Client: My target is a Rieske domain-containing protein from the Bacteroidota/Chlorobiota group: MSDFFHFPKKKINGTEYWEILDRDKLSEKKGVRVVLGDDFEYQIAVFLVNGKTYAVSNICPHRHQEKIFEGFIRENDKVMCPLHGWTYFLATGENTNPNQGVGSIQTFNLIELEGKIYLEKPEIKIPKWRNI

My starting antibody Fv is: VH: DVQLQESGPSLVKPSQTLSLTCSVTGDSISEEEWSWIRKFPGNRLEYMGYVDMDGNAEYNPSLKSRISITRDTSKNQYYLDLNSVTTEDTATYYCANDLLAYWGQGTLVTVSA VL: DIVLTQSPATLSVTPGNSVSLSCRASQSVGQHLHWYQQKSHESPRLLIKYVRTRISGIPSRFRGRGRGTRFRLSINSVETEDFGMYFCQQSGETIDTFGGGTKLEIK

Co-folded model of the target and the binder:
Amino acid sequence: MSDFFHFPKKKINGTEYWEILDRDKLSEKKGVRVVLGDDFEYQIAVFLVNGKTYAVSNICPHRHQEKIFEGFIRENDKVMCPLHGWTYFLATGENTNPNQGVGSIQTFNLIELEGKIYLEKPEIKIPKWRNI
Amino acid sequence: DVQLQESGPSLVKPSQTLSLTCSVTGDSISEEEWSWIRKFPGNRLEYMGYVDMDGNAEYNPSLKSRISITRDTSKNQYYLDLNSVTTEDTATYYCANDLLAYWGQGTLVTVSA
Amino acid sequence: DIVLTQSPATLSVTPGNSVSLSCRASQSVGQHLHWYQQKSHESPRLLIKYVRTRISGIPSRFRGRGRGTRFRLSINSVETEDFGMYFCQQSGETIDTFGGGTKLEIK
Repeated sequence: MSDFFHFPKKKINGTEYWEILDRDKLSEKKGVRVVLGDDFEYQIAVFLVNGKTYAVSNICPHRHQEKIFEGFIRENDKVMCPLHGWTYFLATGENTNPNQGVGSIQTFNLIELEGKIYLEKPEIKIPKWRNI
Repeated sequence: DVQLQESGPSLVKPSQTLSLTCSVTGDSISEEEWSWIRKFPGNRLEYMGYVDMDGNAEYNPSLKSRISITRDTSKNQYYLDLNSVTTEDTATYYCANDLLAYWGQGTLVTVSA
Repeated sequence: DIVLTQSPATLSVTPGNSVSLSCRASQSVGQHLHWYQQKSHESPRLLIKYVRTRISGIPSRFRGRGRGTRFRLSINSVETEDFGMYFCQQSGETIDTFGGGTKLEIK
């Protein structure tokens, strides 16, 4: 059974965080793909935008392609998937056109400590009809 | 749980349009992508196309001139229209969700004079 | 279109023995390769998504592996309920395609 990979861990106020990335691997508006485990859905895209870091699922809800890390940052608050142009707010994961159904993208919490990026222990959400 | 059910005619004459309905229960079709697949005699499966969350469709290039996949979110249904059928379109037609994890029971459509 | 070639077309096996089914893609599909079982008079059943991830309820004797253009489905200690057709399917950047299938039958 696939599980998450083992990461160096930190506990902060009872919350477990995983050390996933050196801060110096991030460049402004350039996504970094981080694989969290063997399950295809266990991957995130990390962005640095105006000094703030964001983590979202690397899998675009539209057609489920693992391309969000190659996405284009728009207006300093959105990422656009490079394949079909579907665009999501980095802070909330909401699709920028909510009238078309939803396809929102999961977001995750990061902290930066001592030159490292830590990910709050994630719970990867899978739509009900795919989680048989 | 999500369930899918195909409905439509079991016999269609050559040159006519084959029209099928997929009725979805257990979730809203506006939140996912929905596919049509067919299985020919001889156990060959063909992916026909899908309709996405925006209501836009993409089709198998071999069918693009004859196929239309549409949806009606108020009825929670999506549709297959295949124009100008021939006996080679005789197949069992399935509707299925994203990733093809949930399938309908399939409906056999025979194209015969 | 990405062509998926499955081999062998038919595989005869005595229950209790193990088998390996092959799927080769004409170009890379990354991890977008999935496996289905279809028994007579039933709809296809998704067994494994994204190369190696078993769907809930699929026995651990089913294992997927591979990358890029070459993939395999292994069934360890085949049971009588495992006989039927097996298909691979890709959902890469192009329109989805299926392999021609492997019939798993009792020897």

How does it sit?

Consultant: Every structure and binding outcome here is a computer prediction, not a measurement. Numbering runs sequentially along each chain, and residues not marked heavy or light are the target's.

The antibody surrounds the target's H62 to K67 loop. Heavy E33 and light D96 form salt bridges with R63, as light E93 does with K67, while heavy D52 and heavy D98 hydrogen-bond to H62 and H64. Other contacts reach F40, W86, W129 and I132.

Client: Heavy E32 rests on W129, and light T53 grazes D39 and F40. Would heavy E32D with light T53R hurt binding?

Consultant: Yes, it's predicted to hurt badly. The variant has no reliable placement, so contacts can't explain why. The start remains the baseline.

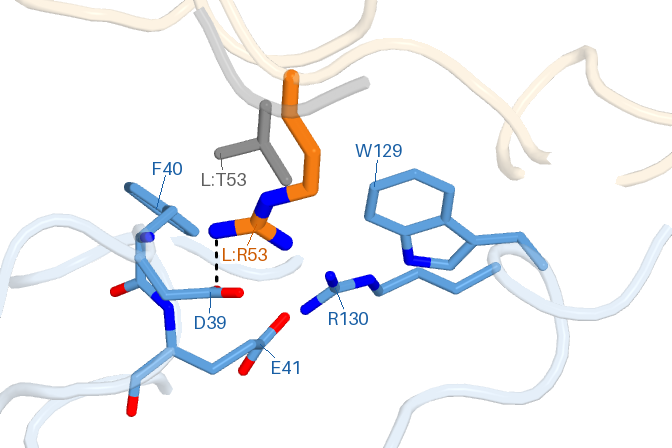
Light T53R near target D39, F40 and R130, with the old side chain gray, the new orange and the target blue. Throughout, dashed lines are the polar contacts of just the one model drawn; the text follows the consensus of the predictions, so the two can differ.

Client: Heavy M53 lies against H62 and W86, and heavy D54 against W86 and Q100. Is heavy M53Q with heavy D54A an improvement?

Consultant: Yes, a predicted improvement, and the new baseline. The glutamine hydrogen-bonds to P61's backbone and meets G101 and V102. The alanine keeps its neighbors and adds a backbone hydrogen bond with Q100. Removing a charge beside tryptophan may help, but neither swap is isolated.

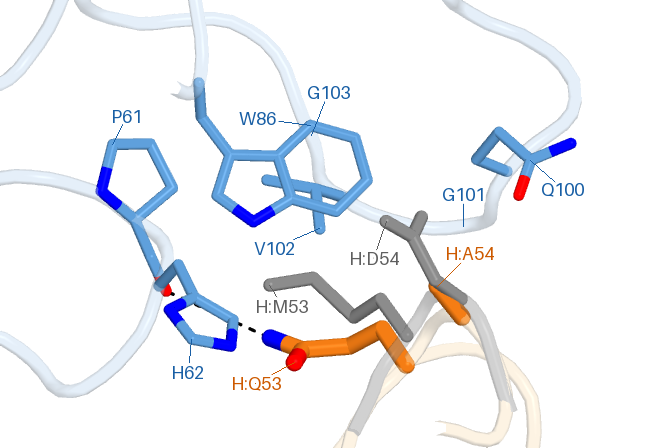
Heavy M53Q and D54A with target P61, W86 and Q100 to G103.

Client: Heavy Q53 has that P61 bond, light Q31 touches F40, and light S91 bonds to Q65 through backbone. How would binding shift with heavy Q53L, light Q31Y and light S91L?

Consultant: It's expected to weaken sharply, with no dependable docking. Leucine cannot make the glutamine's bond, and the larger light-chain residues may crowd the interface.

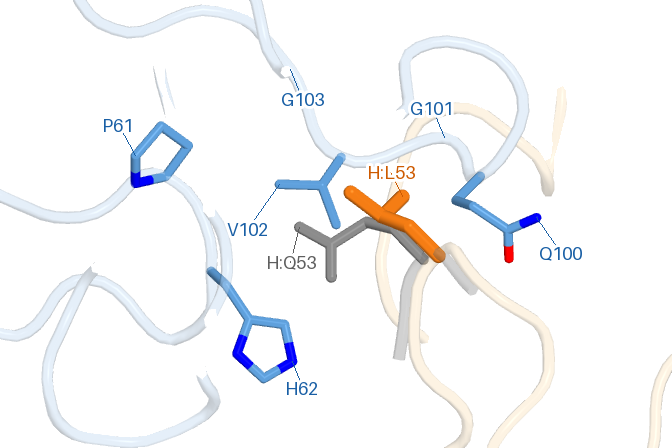
Heavy Q53L with target P61, H62 and Q100 to G103.

Client: Take heavy Q53T, heavy E58Y and light E93K. Besides heavy Q53's bond, heavy E58 skims H84, and light E93 pairs with K67 and touches L83. Is the effect positive, negative or null?

Consultant: Strongly negative, by prediction, with the placement unresolved. One plausible cause is lysine facing K67, turning attraction into repulsion.

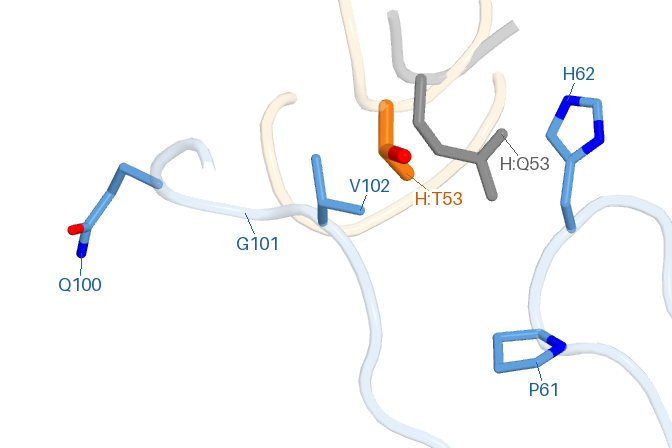
Heavy Q53T with target P61, H62 and Q100 to V102.

Client: Heavy E32 contacts W129, heavy Q53 contacts P61, G101 and V102, and heavy A101 contacts I132. Do heavy E32D, Q53F and A101G damage the interface?

Consultant: Yes, predicted binding suffers greatly, and no clear arrangement emerges. Phenylalanine may be too bulky, and glycine removes a methyl group beside I132, but the blame can't be divided.

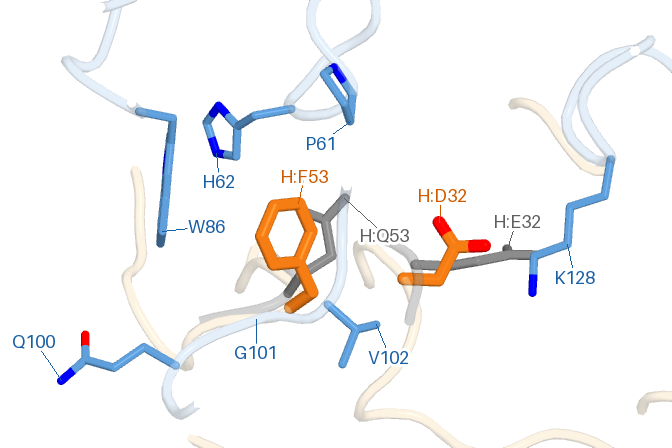
Heavy Q53F and E32D with target P61, H62, W86 and K128.

Client: Heavy D52 bonds to H62, light S91 to Q65, and light E93 to K67. With heavy D52S, light S91T and light E93T, would binding get stronger?

Consultant: No, it's predicted to weaken greatly, without a trustworthy fit. Removing two acids that grip the central loop is a likely reason.

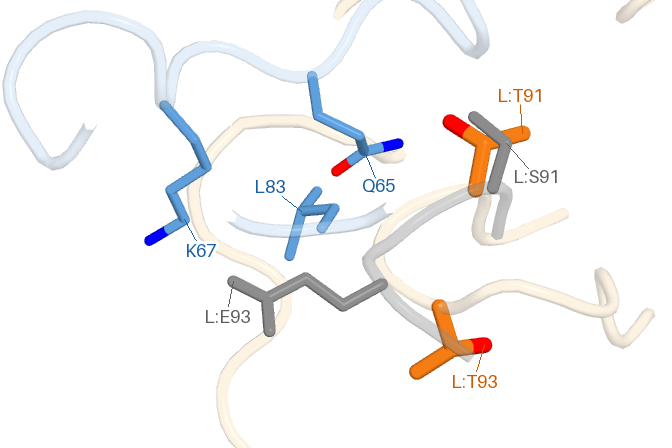
Light E93T and S91T overlaid on the earlier design's pose, with target Q65, K67 and L83.

Client: Heavy E33 holds R63 by both charge and backbone, and light Y50 leans on F40. Would heavy E33D with light Y50Q hurt?

Consultant: Yes, it's predicted to hurt. The glutamine still meets F40, but the aspartate bonds to H62 instead of R63, and heavy D98 loses its H64 bond. Reaching R63 may take glutamate's extra length.

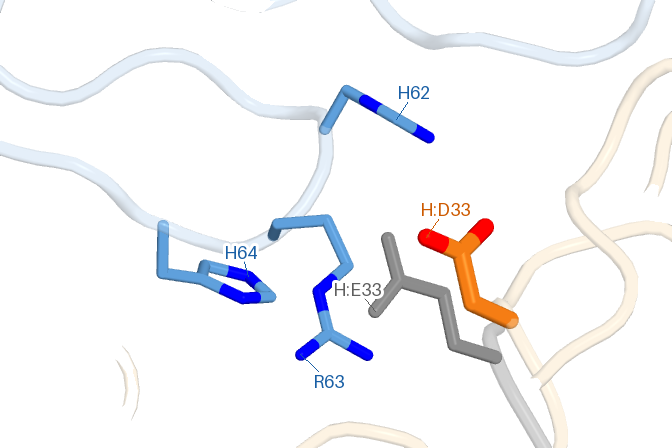
Heavy E33D with target H62, R63 and H64.

Client: Light I55 touches I132, and light S91 has its backbone bond to Q65. Does light I55V with light S91A improve on the baseline?

Consultant: Yes, it's a predicted improvement and becomes the baseline. Both contacts survive, and light K49 gains a bond to I132's backbone. A backbone bond needs no serine hydroxyl, and smaller side chains may seat better, though the contacts say little more.

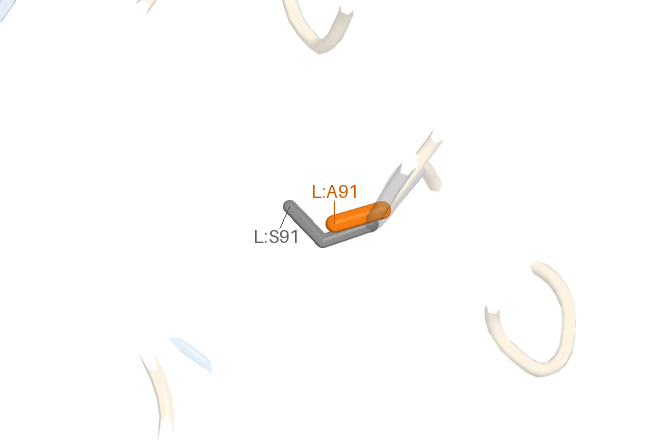
Light S91A, with no target residue near enough to draw.

Client: Heavy E31 has no consistent partner, and heavy L99 touches I132. How would binding shift with heavy E31R and L99Q?

Consultant: It's expected to weaken. Neither new residue finds a steady partner, and light K49 loses its bonds to the R130 and I132 backbones. Giving up a hydrophobic contact without compensation probably costs something.

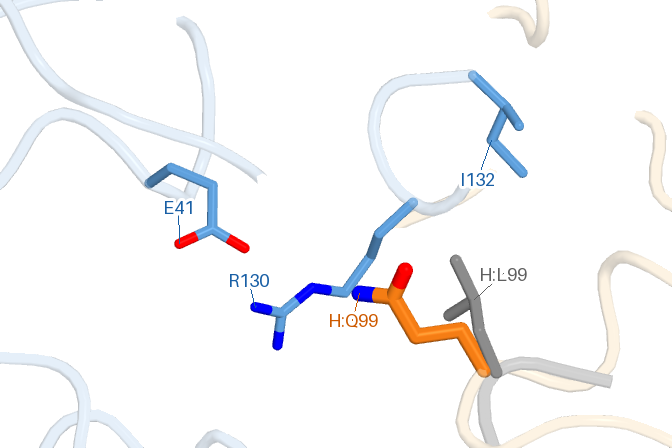
Heavy L99Q with target E41, R130 and I132.

Client: Now take heavy E31R and L99Q again, adding heavy Y102V, where the tyrosine lies against W129 and I132. Positive, negative or null?

Consultant: Strongly positive in the prediction, making this the baseline. The valine keeps I132, heavy A101 reaches W129, heavy Q99 meets H64, and heavy E32 forms a salt bridge with K128. Heavy R31 only brushes G101.

Heavy Y102V alone separates this from the previous variant, so it earns the credit in this background. Removing the ring plausibly lets the target's tail settle differently.

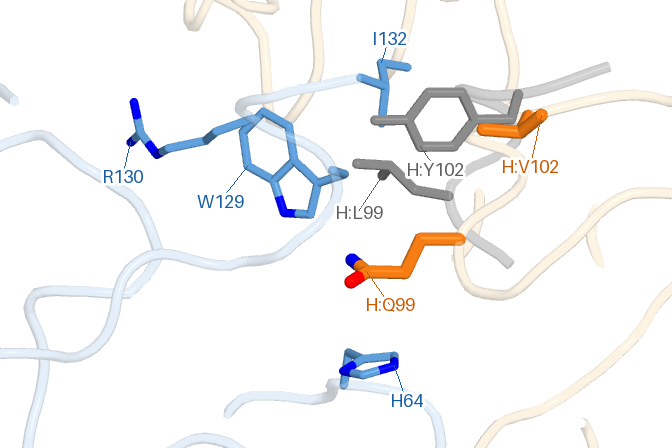
Heavy L99Q and Y102V with target H64, W129, R130 and I132.

Client: Heavy D27 pairs with K128, and heavy D98 hydrogen-bonds to H64. Do heavy D27M and D98L damage the interface?

Consultant: Yes, modelled binding suffers heavily. Neither replacement holds a contact, and heavy V102 leaves I132. Hydrophobic side chains cannot replace these polar links, which probably explains it.

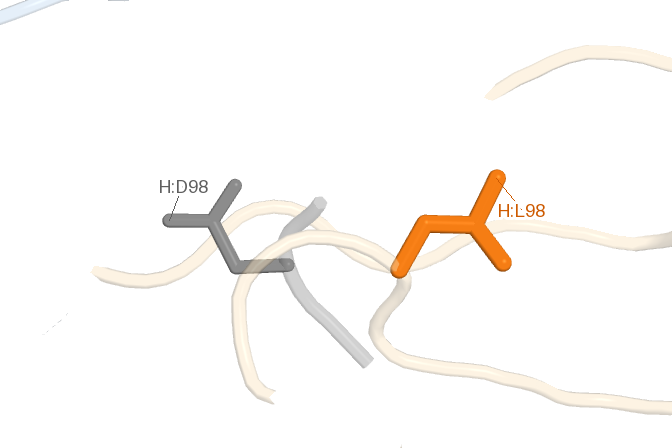
Heavy D98L, with the old binder overlaid on the new pose and no target residue near enough to draw.

Client: Heavy Q53 sits against G101 and V102, and heavy D98 against H64. Would heavy Q53G with D98S bind more strongly?

Consultant: No, it's expected to bind far more weakly. The replacements only graze G101 and H64, and heavy E33 loses its salt bridge to R63. Both may be too short.

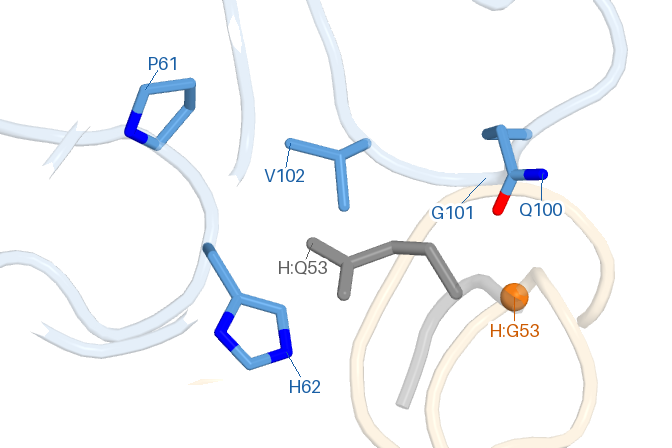
Heavy Q53G with target P61, H62 and Q100 to V102.

Client: Light H32 touches F40 and bonds to Q65 and E66, light K49 rests on W129, and light D96 pairs with R63. Would light H32S, K49I and D96N hurt?

Consultant: Yes, severely, according to the prediction. The isoleucine meets R130, but the serine and asparagine keep only faint contact, and both K128 salt bridges vanish. Losing histidine's reach and aspartate's charge probably loosens the central loop.

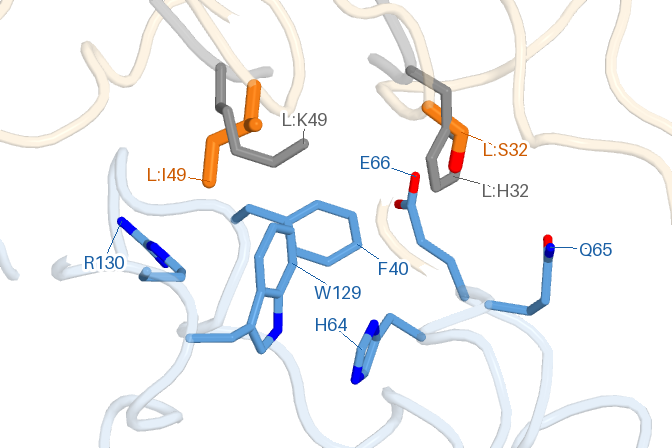
Light H32S and K49I with target F40, Q65, E66, W129 and R130.

Client: Heavy R31 skims G101, while heavy D52 and heavy D98 bond to H62 and H64. Is heavy R31Y, D52N and D98L an improvement?

Consultant: No, a large predicted step backward, with no settled binding position. Both histidines lose their acidic partners, a plausible cause.

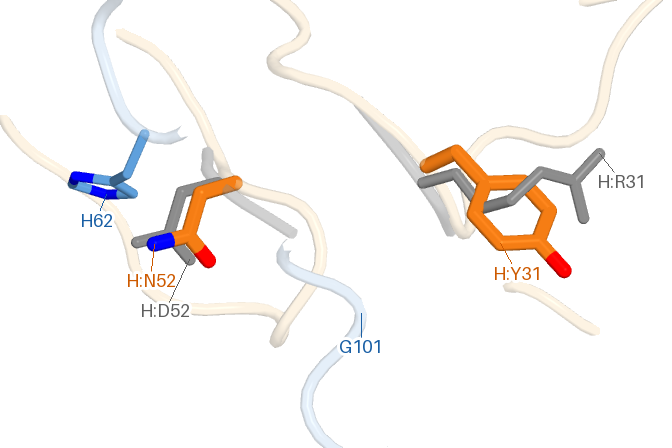
Heavy D52N and R31Y overlaid on the earlier design's pose, with target H62 and G101.

Client: Heavy D98 holds H64, and light V55 touches W129 and I132. How would binding shift with heavy D98S and light V55I?

Consultant: It's predicted to weaken markedly. The serine leaves H64 and just brushes R63, while the isoleucine keeps only W129. Earlier baselines tolerate that isoleucine, so I suspect the serine more.

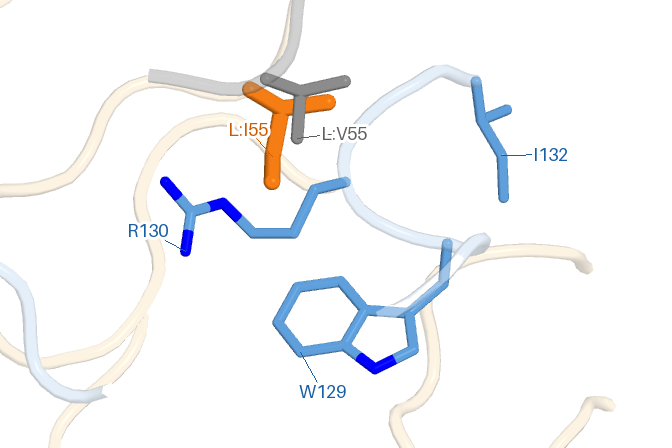
Light V55I with target W129, R130 and I132.

Client: Heavy V102 touches I132, and light E93 engages Q65, K67 and L83. Is heavy V102I with light E93N positive, negative or null?

Consultant: Strongly negative, as computed. The isoleucine has no stable contact, and the asparagine only skims Q65 and L83. The lost K67 salt bridge and a poorer fit at I132 could each contribute.

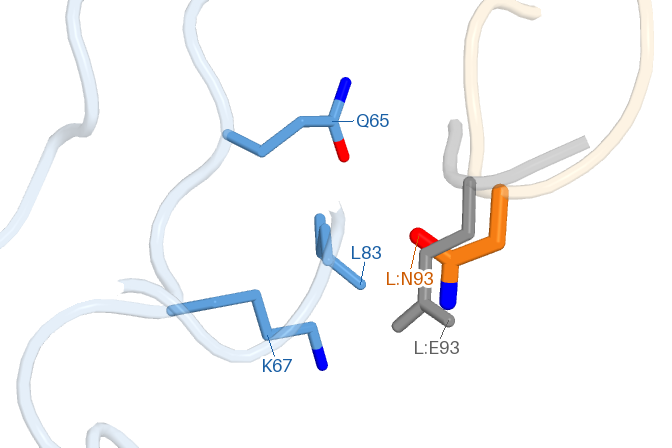
Light E93N with target Q65, K67 and L83.

Client: Which design comes out best?

Consultant: The one carrying heavy E31R, M53Q, D54A, L99Q and Y102V with light I55V and S91A. Its modelled interface is confident, and it's predicted to bind far better than the start: VH: DVQLQESGPSLVKPSQTLSLTCSVTGDSISREEWSWIRKFPGNRLEYMGYVDQAGNAEYNPSLKSRISITRDTSKNQYYLDLNSVTTEDTATYYCANDQLAVWGQGTLVTVSA VL: DIVLTQSPATLSVTPGNSVSLSCRASQSVGQHLHWYQQKSHESPRLLIKYVRTRVSGIPSRFRGRGRGTRFRLSINSVETEDFGMYFCQQAGETIDTFGGGTKLEIK

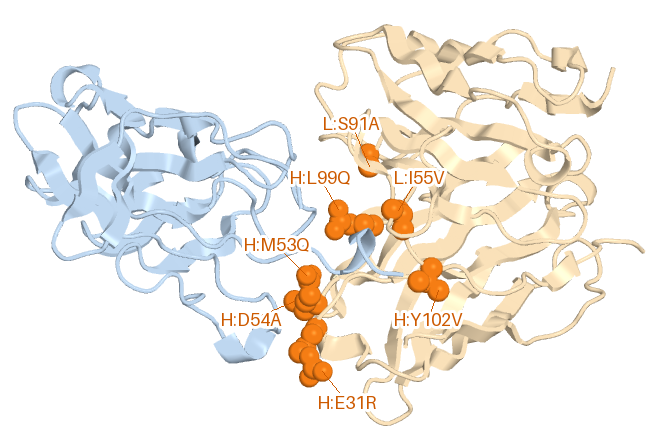
The final complex, with the target pale blue, the binder pale orange and side chains changed from the start as orange spheres.

Client: So what does this target want?

Consultant: The predictions favor acids around its central loop: heavy E33 and light D96 for R63, heavy D52 for H62, heavy D98 for H64, and light E93 for K67. Heavy D27 and E32 add salt bridges to K128. Light H32 bonds to Q65 and E66, and heavy Q53 fits beside G101 and V102.

They also favor compact side chains: alanine at heavy 54 and light 91, and heavy A101, heavy V102 and light V55 around W129 and I132.

Avoid shortening, neutralizing or reversing those acids, or adding bulk at heavy 102. Since the swaps come in groups, most single-position preferences remain inferences.